The target is a phosphoribosyltransferase domain-containing protein from Alkalispirochaeta, and the sequence shown may be only one domain of it. Enzymes of this family typically handle a phosphorylated ribose sugar. The binder is a 65-residue minibinder, rich in aspartate.

Target sequence: MPRGPLEGMTFSADPSASPDVPILSRLLGMLSLLRTDSCELCGETSFLQDELGGFCGPCVEDILSAPGPFLLESSPRVWAAREYSGEMVQAIRVLKNPGHRKAAPVLADLLLRPLYRKLQESWMTEDDLVVVPVPASPAGRRSRGFDQARLLGRALSSREALLVKRSRGRAQKVLSREERRENAGSHFSPSRRIPPEAVPRRVVLVDDVVTTGATIGRCGKILQELGVEEWGALLLAVRL

Starting binder sequence: PKIFFFYIPRDPDDDDDDEVLDDVVDEVLDDLDDLDDDDDDYFLVIDRDEDGNYFVTAIPLDVDL

Predicted starting complex, target first:
């Protein structure tokens, strides 16, 4: 327990005796050490802000300085935010890491949100758009459900629709066909066509990287055949 | 082609996070395995009511994804 000398001493009169930062600054440094992480892009130890998703400020500025955005198609409107090069390659690698899922909302807000707003403006709406993540390749339903396109889409909009590949049913196809015939007479859908209300009028496809756009175009065609009237697409990066 | 409608009630205290929505989708897909013997791919339209409950419309695709 401190003695009476500490009672008579409020603060040292000689703060200049040390070039040290004030006590508050030293405490912030200690808190920074407790919360300091390596930047996911450059690897440097730094004080990271939660709003930057594990990226340091300078790396975020490098991402934002990359070439882009690119309007890859005007009708339907297909935007890529940046070229797939330099820091964008590493940022997308971080996005694909299940341990760093916080990167998705940051990248979406920094890179896709401005383009998302351009789509809202072109469709003269302030409502959330229905986002459709481009289906992942054959491992699309990986364990832990890490699908970076879905994470990007959820960061942009509360409204989601999914194109889902059913791989499990293929092993049972022969048996299912016979059971289906037995159930056909008692199992009824009143509509042989899709009710108009069941399908969103407009959708936005979202993905991380585009090359030829073949997958985007195929998804758009499928959606139009379902009754979607207009679609667009937003990609983080395009490989030129 | 047969369209399915699902109503999936959610605990109002649940956060609306990625894991909850993944669980909803997994529940729909599990139910579709029981209801539809075909191996169709689907377009799932996900809506929410005022209380946060999920309505999912499952529309089979004519083509493989």
């Amino acid at each position: 327990m401190p003695r009476g000398p500490l009672e008579g001493m409020t603060f040292s009169a000689d703060p200049s005796a040390s070039p040290d930062v004030p006590i508050l600054s030293r405490l912030l440094g200690m808190l920074s050490l407790l919360r300091t992480d390596s930047c996911e892009l450059c690897g440097e130890t730094s004080f990271l802000q939660d709003e930057l998703g594990g990226f340091c400020g300078p790396c975020v500025e490098d991402i934002l300085s990359a070439p882009g955005p690119f309007l890859l198609e005007s009708s339907p409107r297909v935007w890529a935010a940046r070229e797939y090069s330099g820091e964008m390659v590493q940022a997308i690698r971080v996005l694909k890491n299940p341990g760093h899922r916080k990167a998705a909302p940051v990248l979406a807000d920094l890179l896709l949100r401005p383009l998302y707003r351009k789509l809202q403006e072109s469709w003269m709406t302030e409502d959330d758009l229905v986002v459709v993540p481009v289906p992942a390749s054959p491992a699309g339903r990986r364990s832990r459900g890490f699908d970076q396109a879905r994470l990007l889409g959820r960061a942009l909009s509360s409204r989601e629709a999914l194109l889902v590949k059913r791989s499990r049913g293929r092993a049972q196809k022969v048996l299912s066909r016979e059971e289906r015939r037995e159930n056909a007479g008692s199992h009824f859908s009143p509509s042989r066509r899709i009710p108009p209300e069941a399908v969103p009028r407009r959708v936005v496809l979202v993905d991380d990287v585009v090359t030829t756009g073949a997958t985007i175009g195929r998804c758009g065609k499928i959606l139009q055949e379902l009754g979607v009237e207009e679609w667009g697409a937003l990609l983080l990066a395009v490989r030129l | 082609p047969k369209i399915f409608f699902f109503y999936i009630p959610r605990d109002p205290d649940d956060d609306d996070d990625d894991e909850v929505l993944d669980d909803v989708v997994d529940e729909v897909l599990d139910d579709l395995d029981d209801l539809d013997d075909d191996d169709d791919d689907y377009f799932l339209v996900i809506d929410r009511d005022e209380d946060g409950n999920y309505f999912v419309t499952a529309i089979p695709l004519d083509v493989d994804l």

The site on the target has two characters. One part is strongly basic: R101, R150, R154, R177 and R180 lie on helices, while R144, K165, R166, R168, R170 and K173 lie on loops. The other part is nonpolar: the strand from A161 to V164, then A198, V199 and P200, and the helix residues I222, L223 and L226.

The starting binder meets the basic part with its first helix, where D18, D22 and D33 form salt bridges with target arginines. Its second strand, residues 42 to 46, pairs backbone to backbone with the target strand at E160, L162 and V164. Its C-terminal tail lays L61, V63 and L65 against nonpolar target residues. Every structure and every outcome below is computed from models of the two proteins together, not measured at the bench.

The first mutant is D18E + V45E + F55H. It is predicted to weaken binding strongly, so the starting design remains the best design so far. On the binder's helix, D18 has a salt bridge with the target's R154; E18 forms one with R150 instead and rests against L151. On strand 2, V45 sits against the target's P200, whereas E45 has only loose contacts around A161, A198 and P200. F55 has no steady target contact before or after. A likely reason is that E45 brings a charge into a largely nonpolar spot, but the three swaps are not separated.

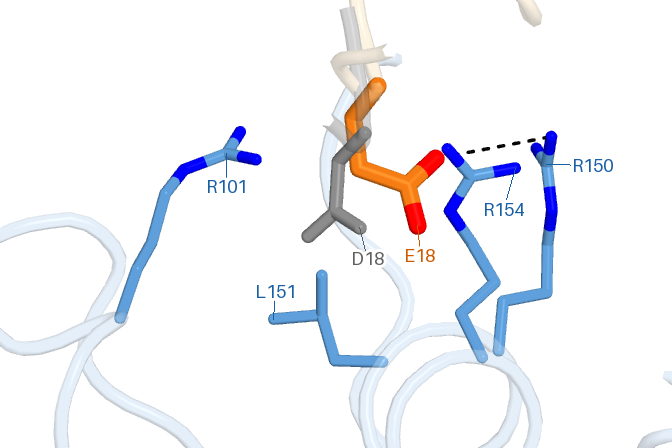
Close-up of D18E, with the old side chain gray, the new one orange and the target's R101, R150, L151 and R154 blue. Throughout, dashed lines are the polar contacts of just the one model drawn; the text goes by what most predictions agree on, which may be fewer bonds.

Next comes D18N + D22E + D39N, again made from the starting design. Predicted binding is unchanged, and the mutant is not carried forward. N18 keeps a hydrogen bond to the target's R154 in place of the salt bridge. E22 gives up salt bridges with R150 and R154 for loose contact with R101 and R150. In the loop after the helix, N39 gains backbone hydrogen bonds to R166 and R168, but the binder's L29 no longer touches V164, and D41 loses its hydrogen bond to the backbone of R166. The gains and losses plausibly cancel out.

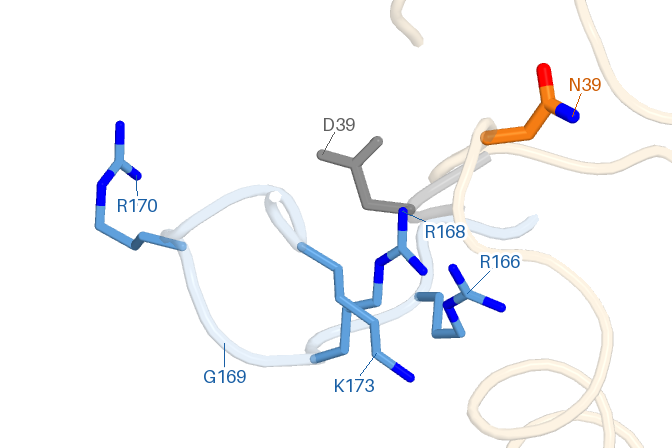
Close-up of D39N with the target's R166, R168, G169, R170 and K173.

The mutant D39T + Y42D changes the same loop and the first residue of strand 2. The modelled interaction gets much weaker, and the best design so far stands. In that design, D39 only grazes the target's R166, while Y42 lies against R166 and pairs through its backbone with V164. The mutant's model settles on no reliable placement, so its new contacts cannot be read. One inference is that aspartate is too small and too polar to replace the broad tyrosine side chain, though D39T may share the blame.

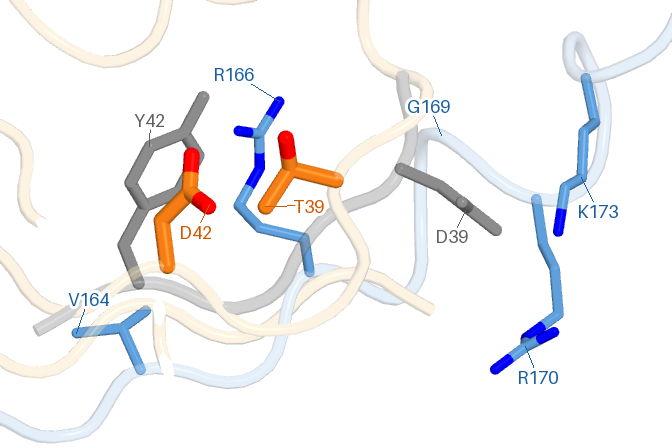
Close-up of Y42D and D39T, laid onto the earlier design's pose, with the target's V164, R166, G169, R170 and K173.

D38Y + D41I + Y42M reworks three neighboring positions at once. It is expected to reduce affinity by a large margin, and the best design so far is kept. Y38 gains a backbone hydrogen bond to the target's R166, and M42 keeps its backbone pairing with V164 but no longer covers R166. I41 loses both the contact of D41 with K165 and its side-chain hydrogen bond to the backbone of R166. The binder also shifts on the target, and L44 and L61 lose nonpolar contacts. Isoleucine cannot replace the polar contact made by D41, which may be part of the cost.

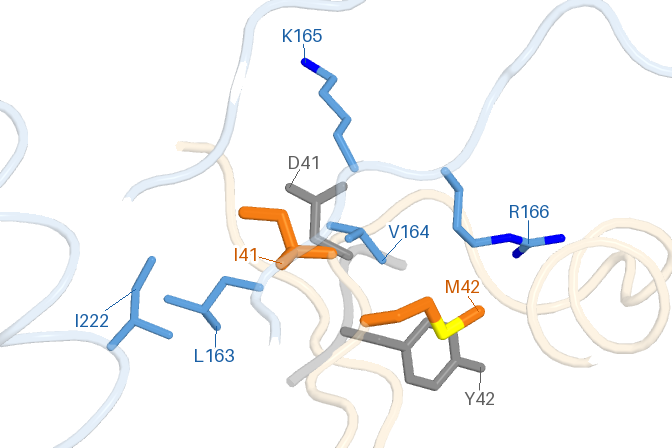
Close-up of Y42M and D41I, with the old binder laid onto the new pose and the target's L163, V164, K165, R166 and I222.

With D17T + D18E, the changes return to the start of the helix. The pair is predicted to be harmless, neither helping nor hurting, and is not adopted. Residue 17 has no steady target contact as aspartate or as threonine. E18 keeps the salt bridge with the target's R154, though it loses the closer packing of D18 there. Both acids carry the negative charge that suits an arginine, which probably explains the tolerance. This also makes D18E a less likely main cause of the large loss seen when it was combined with V45E and F55H.

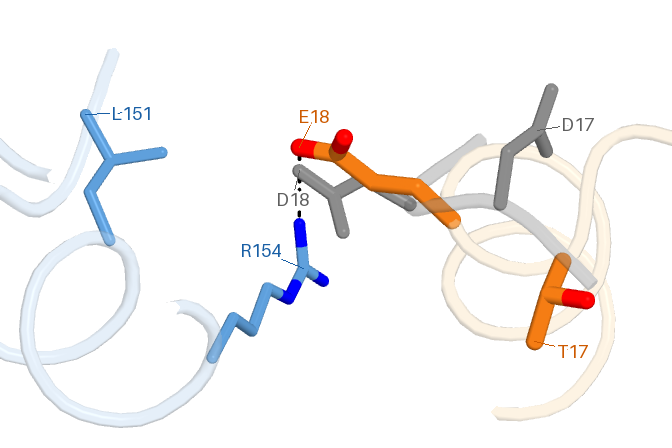
Close-up of D18E and D17T, with the old binder laid onto the new pose and the target's L151 and R154.

L32E + D33F + L65E alters the end of the helix and the last residue of the tail. These swaps are predicted to be very harmful together, and the best design so far does not change. Beforehand, L32 lightly touches the target's R166, D33 forms a salt bridge with that same arginine, and L65 nestles against L163, V164 and K165. Afterward the model gives no dependable pose to compare. A fair inference is that phenylalanine cannot supply the charge that D33 offers R166, but the effect of each swap remains unknown.

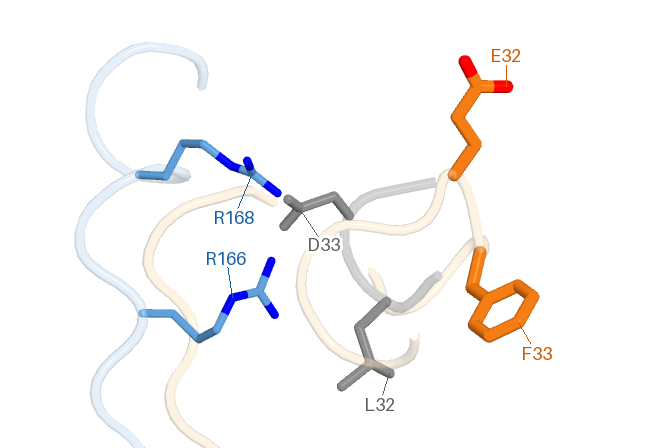
Close-up of D33F and L32E, laid onto the earlier design's pose, with the target's R166 and R168.

The K2M + L29E + D37N mutant spreads its changes from the N-terminus to the end of the helix. Predicted binding holds level, so the starting design is still the one to build on. M2 settles against the target's P190, S191 and R192, where K2 has only slight contact with S189. E29 still touches V164 but gives up R166, and N37, like D37, makes no steady contact. The binder's F5 and Y7 gain backbone pairing with S189 and H187. These additions may offset what is lost at position 29.

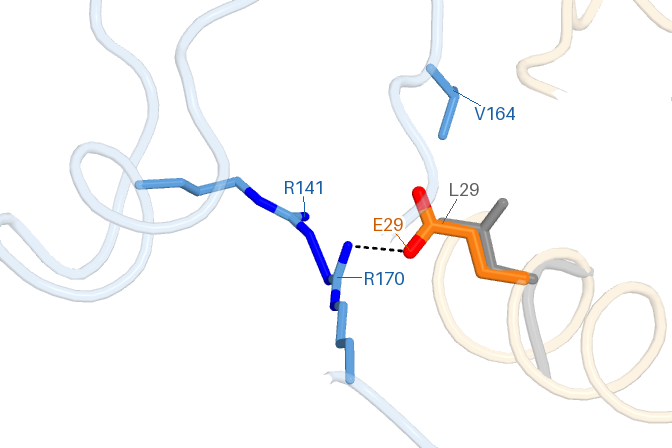
Close-up of L29E, with the old binder laid onto the new pose and the target's R141, V164 and R170.

D17T + D31E + D40S makes three modest changes, two on the helix and one in the following loop. Predicted binding is improved, and this mutant becomes the best design so far. T17 now comes lightly against the target's R154, and E31 does the same with R180, where D31 had no steady contact. S40 keeps the slight contact with R166 that D40 had. Glutamate is longer than aspartate, which may help it approach R180. Still, contacts this slight do not fully explain the gain, and no single swap can claim it.

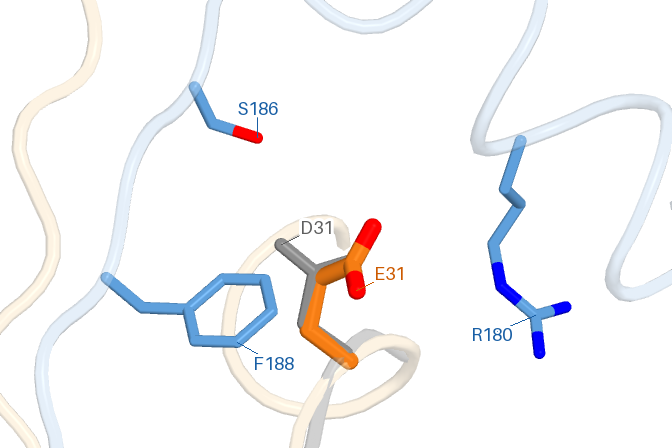
Close-up of D31E, with the old binder laid onto the new pose and the target's R180, S186 and F188.

Built on that design, F43L + D47E changes two residues of strand 2. The modelled interaction gets stronger, and the mutant is carried forward as the new best. F43 sits among the target's V132, A161, L162, L163, P200, L223 and L226; L43 keeps A161, L163, L223 and L226. Residue 47 has no steady target contact in either form. Elsewhere, D18 gains a salt bridge with R101, while D39 loses one with R168. Leucine remains well suited to a nonpolar pocket, but the shorter contact list does not itself explain the improvement.

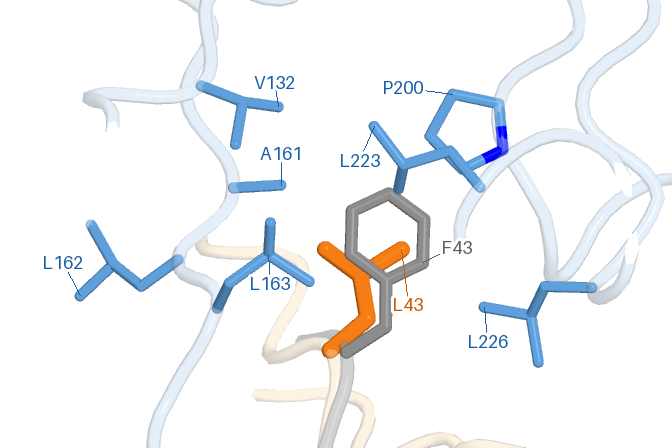
Close-up of F43L with the target's V132, A161, L162, L163, P200, L223 and L226.

The next mutant, D26Y + L29I, replaces two residues in the middle of the helix. It is predicted to weaken binding, and the best design so far stays in place. D26 bridges the target's R144 and R168 and lies against R170; Y26 touches only K173. I29 contacts R166 instead of V164, R168 and R170. D16 picks up a salt bridge with R154, but D22 loses its contacts with R144 and the backbone of G145. Tyrosine has no negative charge to offer the arginines, a probable part of the loss.

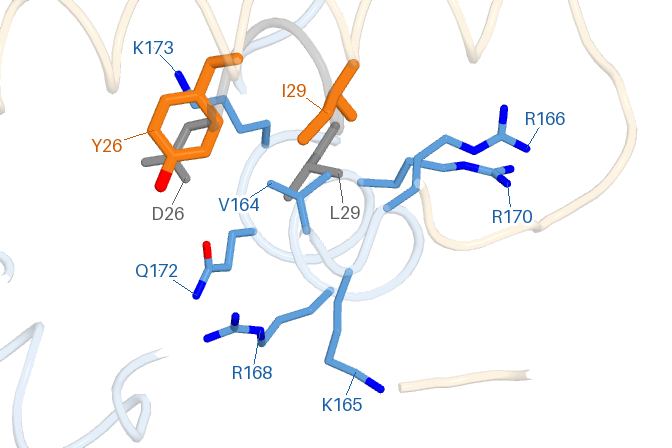
Close-up of D26Y and L29I with the target's V164, K165, R166, R168, R170, Q172 and K173.

In D30R + L32D + I59A, two swaps fall on the helix and one on strand 3. A large drop in affinity is expected, and nothing is carried forward. D30 forms a salt bridge with the target's R170 and lies along K173, L32 makes a backbone hydrogen bond to R166, and I59 fills space beside A198, V199 and L226. The mutant's placement is too uncertain for its own contacts to be trusted. An arginine at position 30 would face like charges, a plausible source of trouble, although the smaller A59 could also contribute.

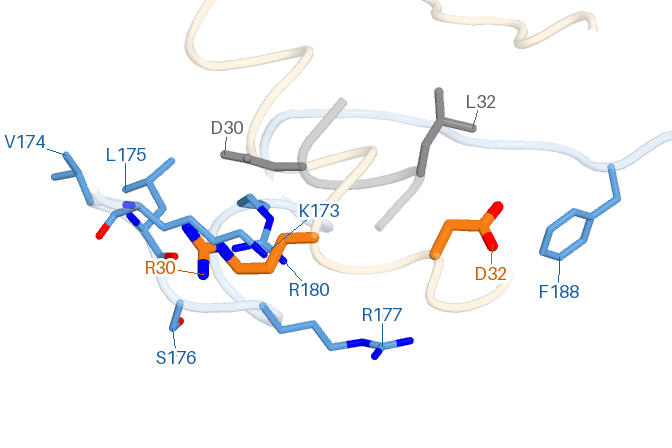
Close-up of D30R and L32D, laid onto the earlier design's pose, with the target's K173, V174, L175, S176, R177, R180 and F188.

K2S + Y42W + L65E touches the N-terminus, strand 2 and the tail. Predicted binding is sharply reduced, and the best design so far remains. S2 gains contact with the target's P190, and W42 keeps the backbone pairing with V164. The clearest loss is at the tail: L65 contacts L163, V164 and K165 and makes a backbone hydrogen bond to K165, whereas E65 has no steady contact. A charged side chain probably fits poorly beside L163 and V164, even with K165 nearby. W42 cannot be cleared, because it was never tried apart from E65.

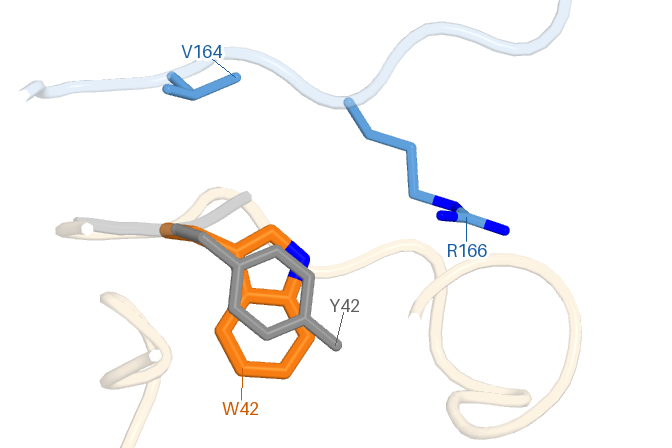
Close-up of Y42W with the target's V164 and R166.

The mutant E31F + S40D + L61P combines a helix swap, a loop swap and a tail swap. It is predicted to be strongly harmful, leaving the best design so far as it was. F31 loses the salt bridge of E31 with the target's R180. D40 gains a salt bridge with R168 and backbone pairing with R166. P61 still meets L226 but not L163 or I222. The new contacts at position 40 evidently do not make up for the rest; lost nonpolar contact at position 61 is one likely cost, and lost charge at position 31 another.

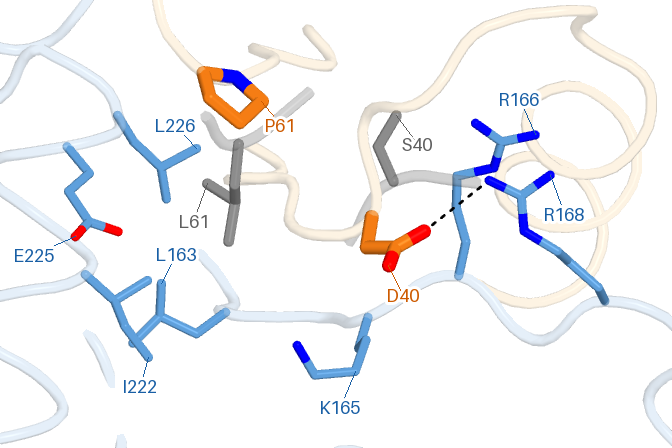
Close-up of L61P and S40D with the target's L163, K165, R166, R168, I222, E225 and L226.

F5I + E27D pairs a strand 1 swap with a helix swap. Its predicted affinity is about equal to that of the best design so far, which is retained. I5 keeps light contact with the target's S189 but loses H187. D27 forms a salt bridge with R180, where E27 only brushes A184. D30 also gains a salt bridge with R180, while D26 and L29 lose contact with R170. Keeping an acid at position 27 fits this basic surface, and the other changes seem to balance.

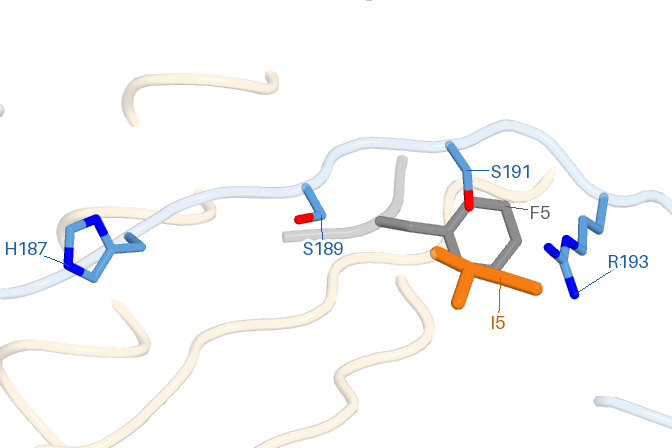
Close-up of F5I with the target's H187, S189, S191 and R193.

P1G + F6L + D41E includes two residues with no steady target contact, P1 and F6, and one loop residue that has it. The mutant is predicted to weaken binding greatly and is set aside. E41 still touches the target's K165 but loses the side-chain hydrogen bond of D41 to the backbone of R166. The binder shifts, and L21 and D22 lose contacts with L162 and R144. The longer glutamate may not fit the place of aspartate, even with its charge intact. F6L could also matter within the binder itself, which these contacts would not show.

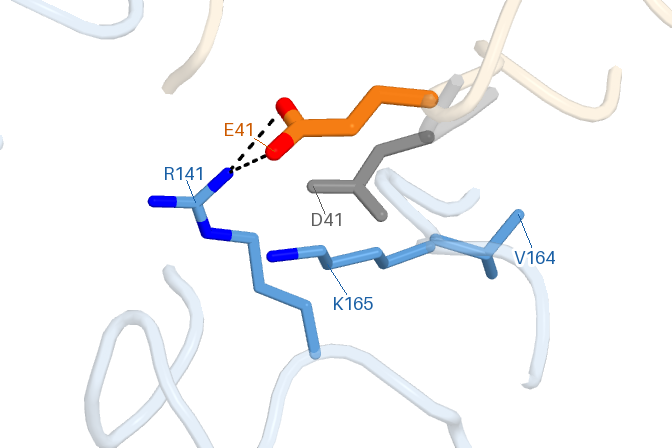
Close-up of D41E, with the old binder laid onto the new pose and the target's R141, V164 and K165.

P1M + L21V + Y42L again varies the first residue of strand 2, alongside the helix and the N-terminus. The modelled interaction is neither stronger nor weaker, so the best design so far is kept. L42 retains backbone pairing with the target's V164 and lies against R166. V21 loses the firm contacts of L21 with R150 and L162, while M1 makes slight contact with L226. D16 gains a salt bridge with R154, but D18 loses its own. Leucine's nonpolar bulk seems sufficient at position 42, so an aromatic ring does not look essential.

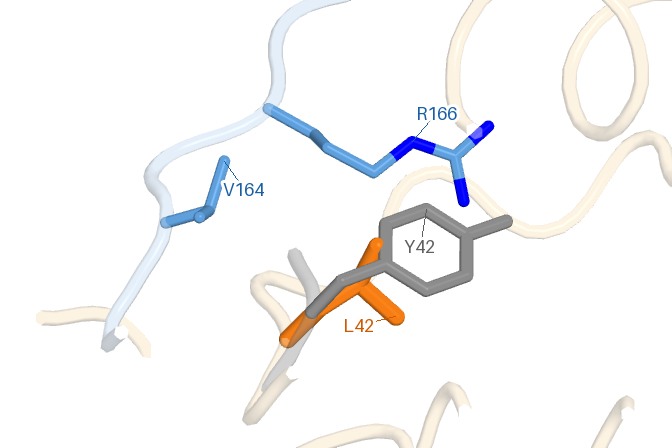
Close-up of Y42L with the target's V164 and R166.

T17I + D18L puts two nonpolar residues at the start of the helix. It is expected to reduce affinity, and it does not replace the best design so far. T17 loses its hydrogen bond to the target's R154, and I17 only skims that residue. D18 has salt bridges with R101, R150 and R154 and a backbone hydrogen bond to R150; L18 has none of these and rests on L151. The binder's L21 also loses R150 and L162. Losing a negative charge among three arginines is the likeliest reason.

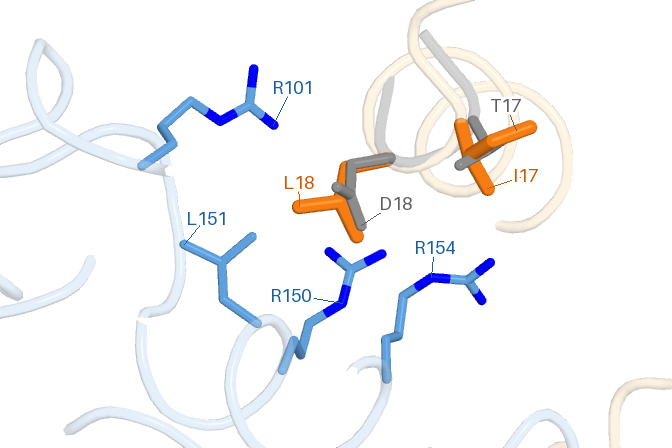
Close-up of D18L and T17I, with the old binder laid onto the new pose and the target's R101, R150, L151 and R154.

D39W + S40K changes two neighboring loop residues. Predicted binding is unchanged, and the swaps are not carried forward. W39 lies against the target's R166 and S167, where D39 only grazes R166. K40 keeps the same slight contact with R166 as S40. On the helix, D30 gains salt bridges with R177 and R180, but D26 and L29 lose contact with R170 and T17 loses its hydrogen bond. Tryptophan's large surface can rest against an arginine, which may compensate for the lost charge.

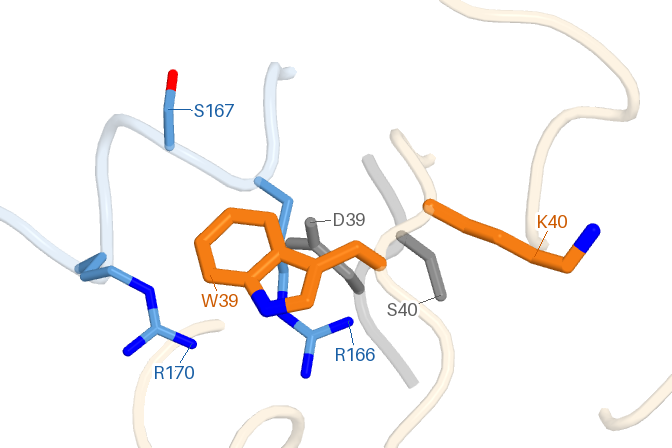
Close-up of D39W and S40K with the target's R166, S167 and R170.

The overall best is therefore the F43L + D47E mutant, which also carries D17T, D31E and D40S. It is predicted to bind better than the starting design, and its modelled interface is confident.

Final binder sequence: PKIFFFYIPRDPDDDDTDEVLDDVVDEVLDELDDLDDDDSDYLLVIERDEDGNYFVTAIPLDVDL

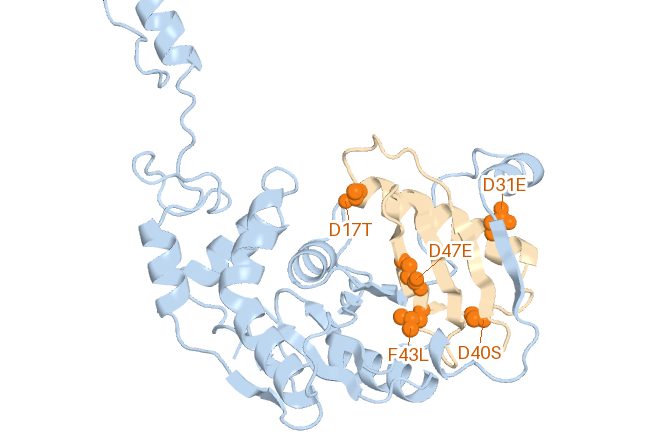
The whole final complex, with the target pale blue, the binder pale orange and the side chains that differ from the start shown as orange spheres.

What the predictions favor for this target is a binder with an acidic helix and a nonpolar edge. Along the helix, positions 18, 22, 23, 26, 30, 31, 33 and 34 face the target's arginines, and aspartate or glutamate suits them. Position 18 tolerates glutamate or asparagine in neutral combinations, but leucine appears in a weaker one. Losing the acid at 26, 30, 31 or 33 always coincides with a loss, though always alongside other swaps.

On strand 2, positions 42, 44 and 46 supply backbone pairing. Position 42 accepts tyrosine or leucine; aspartate, methionine and tryptophan occur only in much weaker combinations. Position 43 favors a nonpolar side chain, with leucine in the best design, and position 45 is best left as valine. Nonpolar residues also suit 59, 61, 63 and 65, where alanine at 59, proline at 61 and glutamate at 65 all accompany large losses. In the loop, D41 deserves particular care, since both isoleucine and glutamate come with large losses there, while position 39 tolerates asparagine or tryptophan.

The things to avoid are positive or nonpolar replacements along the acidic helix, and charges where the binder meets the nonpolar patch. Because most swaps were tried together, these are sound starting points for single-swap tests rather than settled rules.